Side-chain changes in a minibinder against RNA 2',3'-cyclic phosphodiesterase

The target is RNA 2',3'-cyclic phosphodiesterase from unclassified Methanosarcinaceae.

Target sequence: MMRLFVAIDFPPAIRKQLAEIAGVVKKNSTQGSFTLEENIHLTLAFIGETERFDTARRVIEQIPVPLFDLTLEGLGVFKHHDGGILWVGVRKDAPLIDLQSRVYSVLADAGFNIDPRSYMPHLTLARRTIFQKDFDLEAFSKSLPPITIPVARISLMKSERIDGKLTYTEMASNRPA

Starting binder sequence: EYKLTKEDFDDLDDDLLLLLYYEAYKKGTEESIRKEYENFLKKFPSLKKKGVSFEEFKKAIFNYFKK

The predicted pose of the binder on its target:
Amino acid sequence: MMRLFVAIDFPPAIRKQLAEIAGVVKKNSTQGSFTLEENIHLTLAFIGETERFDTARRVIEQIPVPLFDLTLEGLGVFKHHDGGILWVGVRKDAPLIDLQSRVYSVLADAGFNIDPRSYMPHLTLARRTIFQKDFDLEAFSKSLPPITIPVARISLMKSERIDGKLTYTEMASNRPA
Amino acid sequence: EYKLTKEDFDDLDDDLLLLLYYEAYKKGTEESIRKEYENFLKKFPSLKKKGVSFEEFKKAIFNYFKK
Repeated sequence: MMRLFVAIDFPPAIRKQLAEIAGVVKKNSTQGSFTLEENIHLTLAFIGETERFDTARRVIEQIPVPLFDLTLEGLGVFKHHDGGILWVGVRKDAPLIDLQSRVYSVLADAGFNIDPRSYMPHLTLARRTIFQKDFDLEAFSKSLPPITIPVARISLMKSERIDGKLTYTEMASNRPA
Repeated sequence: EYKLTKEDFDDLDDDLLLLLYYEAYKKGTEESIRKEYENFLKKFPSLKKKGVSFEEFKKAIFNYFKK
């Protein structure tokens, strides 16, 4: 049984840039669980635990993924009283939304239990964050230029803890890396 | 009875599940929390097999989101 999800992964230079952005927020936070640089990604669908890896692999390998530009812009936080979820925003361009809908549809048609509720694309940078009182997240967010990345590749990822470390392993893709 | 931890929630690979649990927490009705519990068991059969109860799930959600 594997825990699986489908994602867009990023070049190392982009992950480093995003980790540097997160580092500024981390320096201005009193608490937070920050996503490892190597783990920063954009989830398209969360499959969960399944024995049906071969089915998921086959479906993902066959999905058409036309080349499109993905734009990352802005920072947001989802607040709850114990802290917040810090994320990088993603522009909701039609090619991305169409891709996510296709991923949802092919997985659901193959019998996977994919949550049908609204998709909100984002890259998680941290969870349970508490900012220092004088940190202005909105001002910092406005200071960041958008990042545009060409995308033609999606990945089926396995999630597991190896020696206490949350580790993502690519198990399949629609095209070679 | 298996006890859920904050790590079990921090390891989710998509914040959509956490946001849905947060909305159920805010609403606070047993119906809304039970809906997310049933979805949780479908996503994590290993935790269902370990015997995570509704009361444990409810407690874990409240602990994860409370001050």

All structures and binding effects described here are computational predictions, and none is an experimental measurement.

Introduced into the starting binder, D10S+D14P+L19H+E36Q gives a lower predicted affinity. Serine at position 10, in helix 1, keeps a backbone hydrogen bond to target R127 but loses the salt bridge to target R128. Likewise, E36Q in helix 3 removes the bridge to target R117. Loop position 14 trades target F46 for T124, and position 19 in helix 2 trades target F78 for R117. Neutralizing two acids that face arginines is a plausible cost, and the changes are discarded.

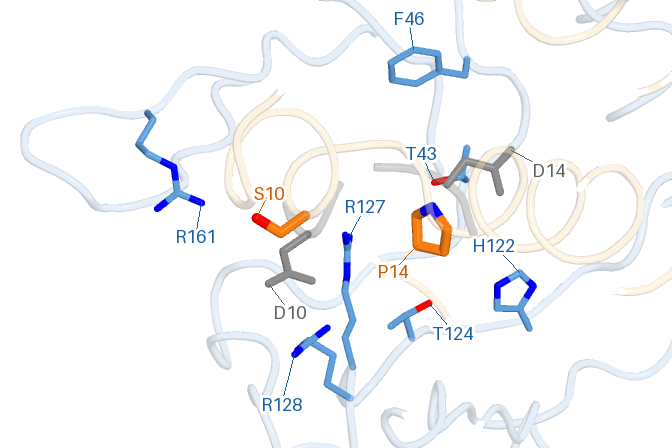
D14P and D10S near target F46, T124, R127 and R128, with old side chains gray, new ones orange and target residues blue. Each close-up shows one of several predicted models, with close polar atoms joined by dashes; the discussion ignores those that don't recur across predictions.

Versus the starting design, the F9S+D14L+L19M+E36R variant is predicted to be a much weaker binder. The pose shifts, and binder positions 9, 10 and 12 lose their backbone hydrogen bonds to target R127. Methionine at 19 lies against target F78 and M120, but leucine at 14 finds no lasting partner. E36R puts a positive charge near target R117, probably replacing attraction with repulsion.

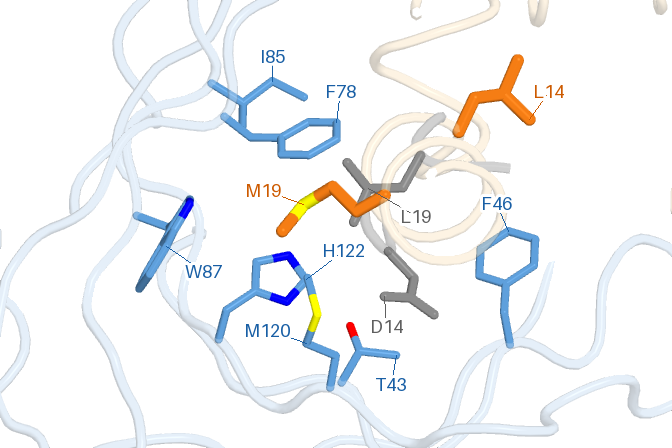
L19M and D14L with target F46, F78 and M120.

With D11Q+N39W+F44H+Y64W, predicted binding goes down sharply. The variant cannot be placed reliably on the target, so only the old contacts offer clues. Binder D11 pairs with target R161, loop residue F44 rests against target R3, F46 and E49, and Y64 in helix 5 lies on target R128, while N39 is peripheral. Disturbing several separate contact sites at once may be more than the interface tolerates.

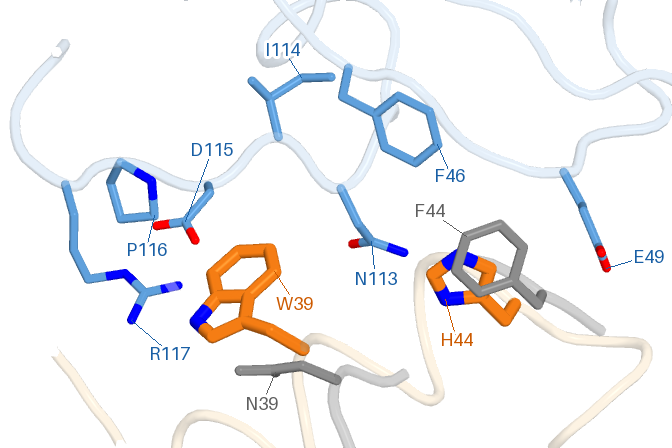
N39W and F44H with target F46, E49, D115 and R117.

For the E7D+L18F variant, the computed strength of binding stays about level. Aspartate at 7, in helix 1, gains a salt bridge to target R161. In helix 2, where leucine touches target I85 and R127, the larger phenylalanine reaches target F78, I85, W87 and H122. These gains may be offset at binder D13, which loses contact with target F5 and S159. Neither change is kept.

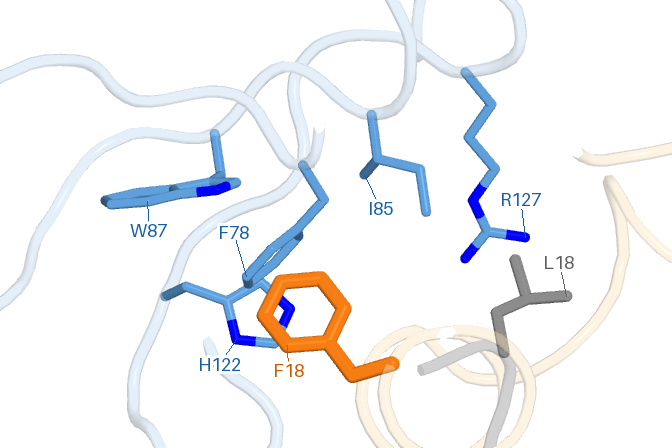
L18F among target F78, I85, W87, H122 and R127.

The next step, P45Y+K67E, greatly lowers the modelled affinity. In the starting design, P45 in helix 4 sits against target M1 and E49, and the terminal K67 against target H81. No dependable pose emerges for the variant. A bulky tyrosine may fit poorly where a compact, rigid proline begins a helix, although the charge reversal could also contribute.

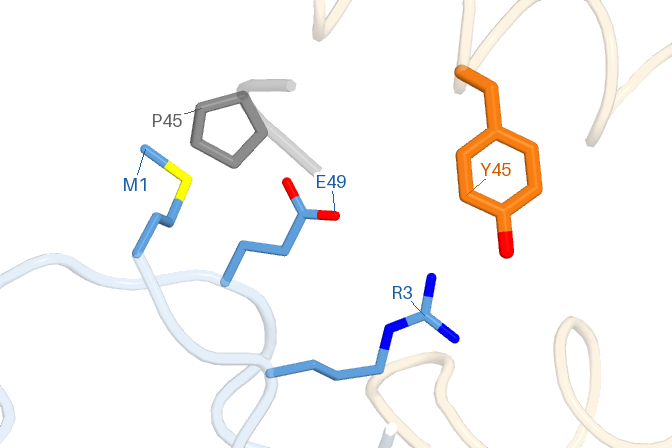
P45Y laid onto the earlier design's pose, beside target M1, R3 and E49.

Made together, E7K+L20R+S32A+K66E leave the predicted affinity roughly conserved. Arginine at 20, in helix 2, adds a salt bridge to target D115 but brings like charge close to target R117, which the leucine simply touches. Lysine at 7 similarly approaches target R161. Position 66 loses its backbone hydrogen bond to target H81, and position 32 stays out of contact. Gains and penalties may cancel, and the starting design remains the best design so far.

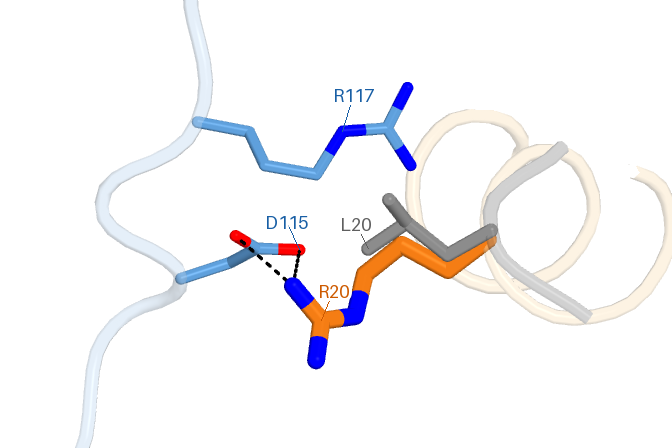
L20R beside target D115 and R117.

Compared with that design, D10I+D15Q+L20I+K67P is expected to bind about equally well. Position 15, in helix 2, exchanges hydrogen bonds to target H122 and T124 and a salt bridge to target R127 for a bond to the backbone of target S118. The isoleucines at 10 and 20 lose target R128 and R117, respectively, and position 67 moves from target H81 to D82. In the shifted pose, binder D14 takes over target T124 and R127, suggesting that a neighboring acid can stand in for D15. The changes are not carried forward.

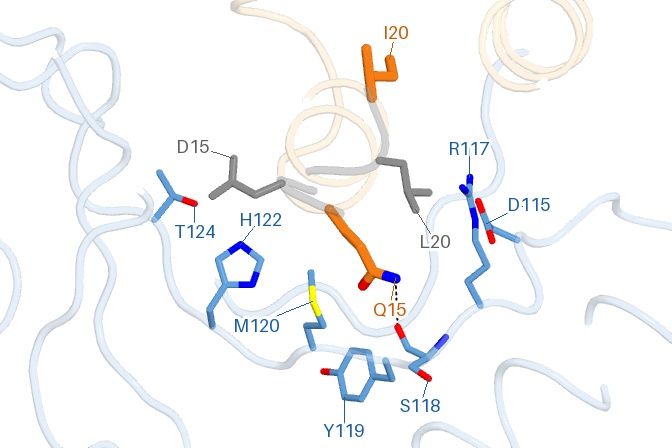
D15Q and L20I with target R117, S118, H122 and T124.

With L12A+L19Q, predicted binding goes up. Alanine in the loop preserves the hydrogen bond to target R127, which needs only the backbone. Glutamine at 19 leaves target F78 and hydrogen-bonds to target R117, something a leucine side chain cannot do, and binder D11 gains a backbone bond to target R3. Either change could be responsible, and both are carried forward.

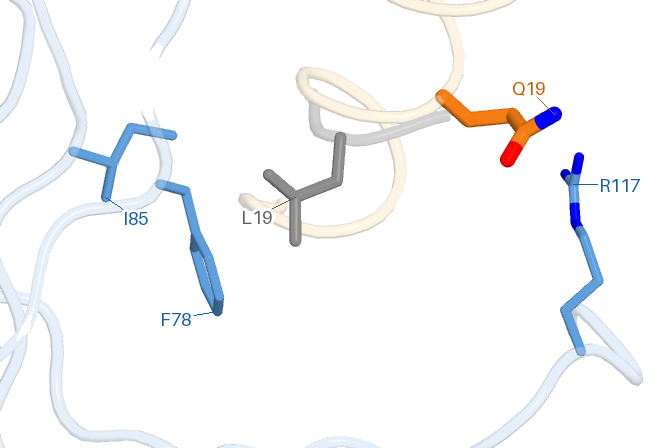
L19Q with target F78, I85 and R117.

For A12Q+Q19Y+E36D+F44D, the modelled strength of binding shrinks greatly. The variant has no trustworthy placement, so its contacts are unknown. It replaces the glutamine that bonds to target R117, and it substitutes an acid for the F44 ring next to target E49. Lost packing and charge repulsion there are reasonable suspects, and the changes are dropped.

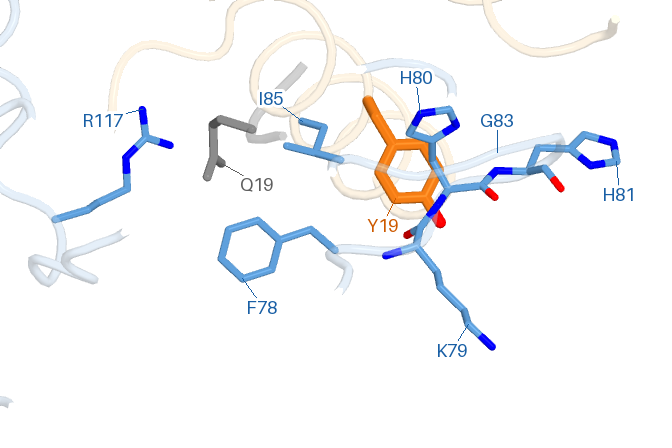
Q19Y laid onto the earlier design's pose, near target F78, H80 and R117.

The following step, Y25F+K43Y, raises the predicted affinity. Tyrosine at 43, at the end of helix 3, retains the lysine's hydrogen bonds to the backbone of target E49 and N113. It adds another to the backbone of target D115 and nestles against target F46 and I47. Position 25 in helix 2, now without its hydroxyl, only grazes target H81. The tyrosine's combination of ring and polar tip seems the likelier source of the gain, though it is not tested alone. Both changes are kept.

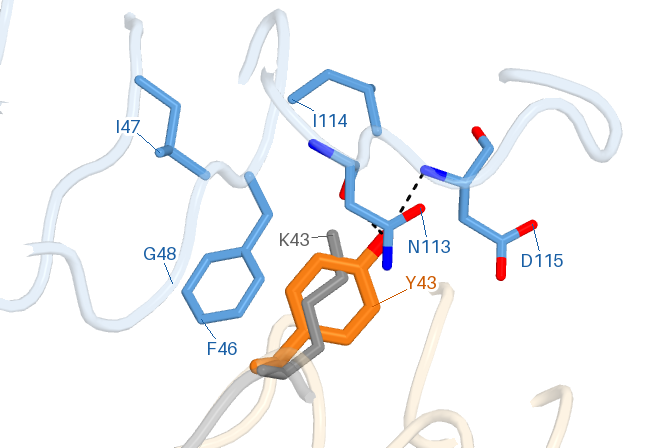
K43Y with target F46, I47, N113 and D115.

Added to this design, D10E+D14N+L20F+T29D gives an improved computed affinity. The longer glutamate at 10 keeps the salt bridge to target R128 and leans on target R127 in place of the earlier backbone bond. Positions 14 and 20, both disengaged in the preceding design, now meet target F46 and R117, respectively. An aromatic face suits arginine's flat, charged group, so F20 may contribute. Loop position 29 remains out of contact, and all four changes are carried forward.

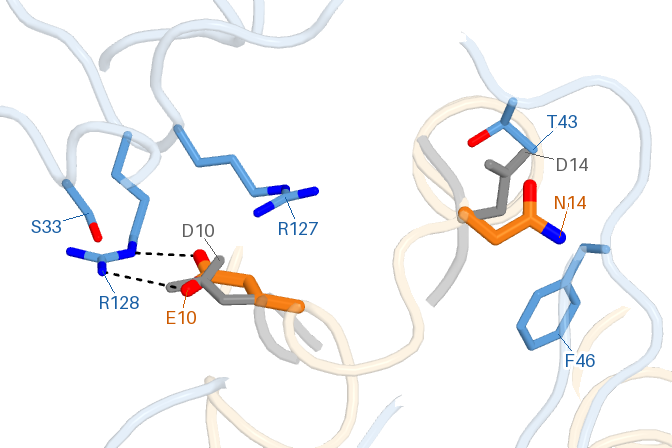
D10E and D14N with target F46, R127 and R128.

Versus the best design so far, L18F+Y22L is predicted to be the weaker binder. Both changes lie in helix 2. Leucine at 22 still touches target H80 but loses the tyrosine's hydrogen bond to the backbone of target H81, a plausible cost. Phenylalanine at 18 replaces a marginal contact with target I85 and this time finds no stable partner, so its earlier packing appears to depend on context.

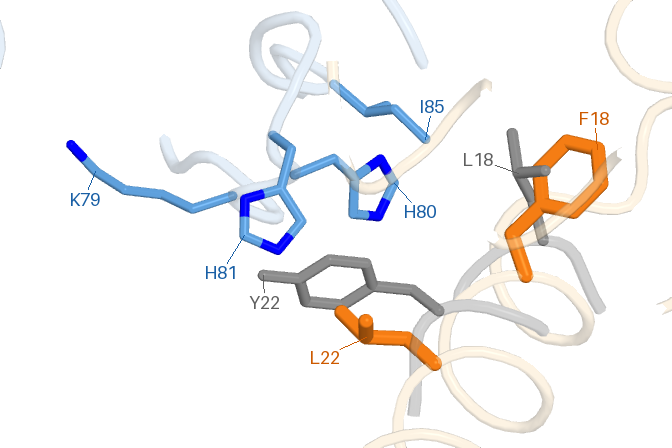
Y22L and L18F with target H80, H81 and I85.

With P45Y+Y64D, modelled binding falls steeply. Tyrosine at 45 still meets target M1 and makes a backbone bond to target E49, but neither it nor binder F44 now packs against that glutamate. Aspartate at 64 gives up target R128 and sits near the like charge of target D82. Either site could account for the loss.

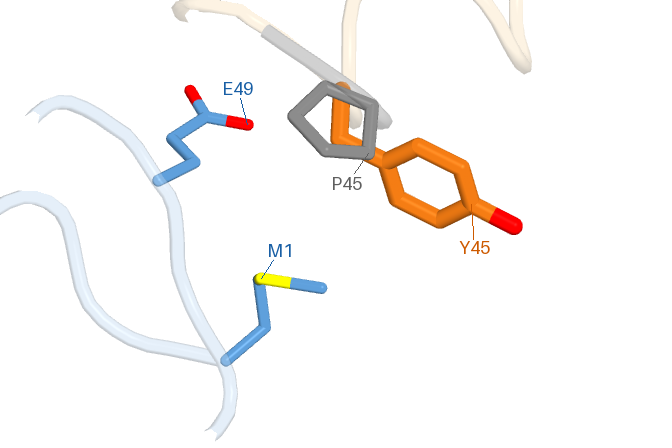
P45Y beside target M1 and E49.

For A12M+D13H+F44H+Y64V, the expected strength of binding drops markedly. Histidine at loop position 13 loses the aspartate's hydrogen bonds to target H41, T43 and Y168, a polar site apparently suited to a small acid. Position 12 moves from target F46 to R3 and E49, histidine at 44 barely reaches target E49, and valine at 64 leaves target R128. A new salt bridge from binder D8 to target R3 evidently does not compensate.

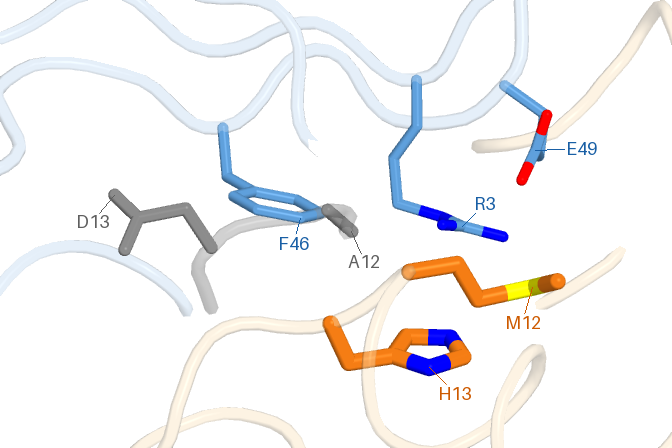
D13H and A12M near target R3, F46 and E49, with the old binder laid onto the new pose.

The step T5S+Q19M+Y43R+K66E strongly lowers the predicted affinity. Arginine at 43 forms a salt bridge with target D115, but it sacrifices the tyrosine's bonds to the backbone of target N113 and D115 and approaches the positive target R117. Methionine at 19 keeps contact with target F78 but lacks the hydrogen bond that glutamine by now makes to target H80. Positions 5 and 66 remain peripheral, so the lost hydrogen bonds and added repulsion are the likelier causes.

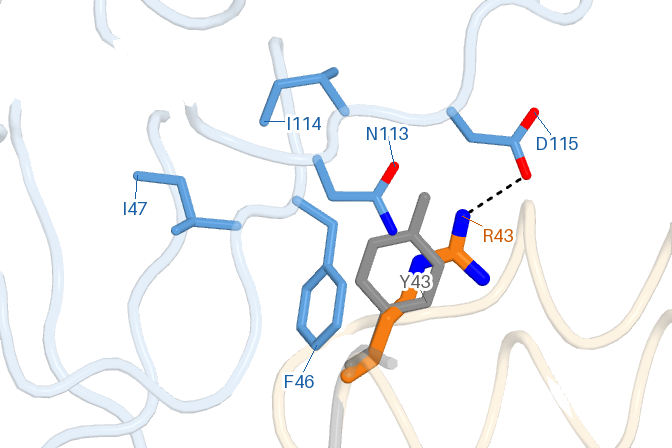
Y43R with target F46, N113 and D115.

The best design overall carries D10E+L12A+D14N+L19Q+L20F+Y25F+T29D+K43Y. It is predicted to bind far better than the starting design, with a confidently modelled interface.

Final binder sequence: EYKLTKEDFEDADNDLLLQFYYEAFKKGDEESIRKEYENFLKYFPSLKKKGVSFEEFKKAIFNYFKK

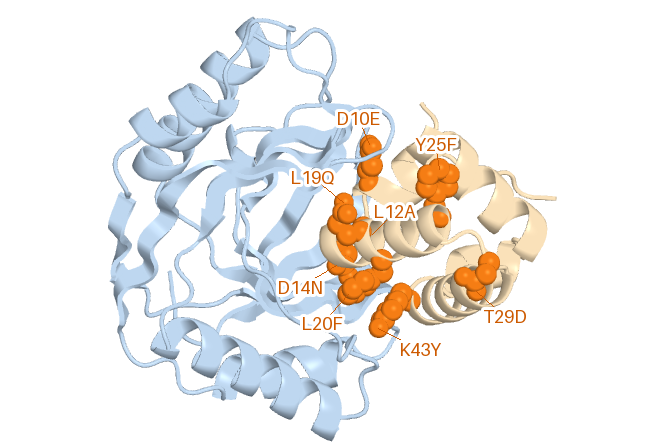
The final complex, with the target pale blue, the binder pale orange and side chains that differ from the start as orange spheres.

Against this target, the predictions favor an acidic stretch facing the arginines: binder E10 with target R128, D11 with target R161, and D15 with target R127. Within it, binder D13 hydrogen-bonds to target H41, T43 and Y168. They also favor rings at binder Y43 and F44 around target F46, a compact P45, and Y64 against target R128. Binder F20 and E36 offer target R117 a ring and an opposite charge, while Q19 and Y22 supply hydrogen bonds to target H80 and H81.

Because every change is tested alongside others, these preferences remain inferences. Still, every variant that replaces F44, P45 or Y64 has much weaker predicted binding. The predictions also argue against a bulky replacement for D13, arginine at 36 or 43 near target R117, and an acid at 44 or 64 near target E49 or D82. A new salt bridge shows no predicted benefit when it comes at the expense of existing packing and hydrogen bonds.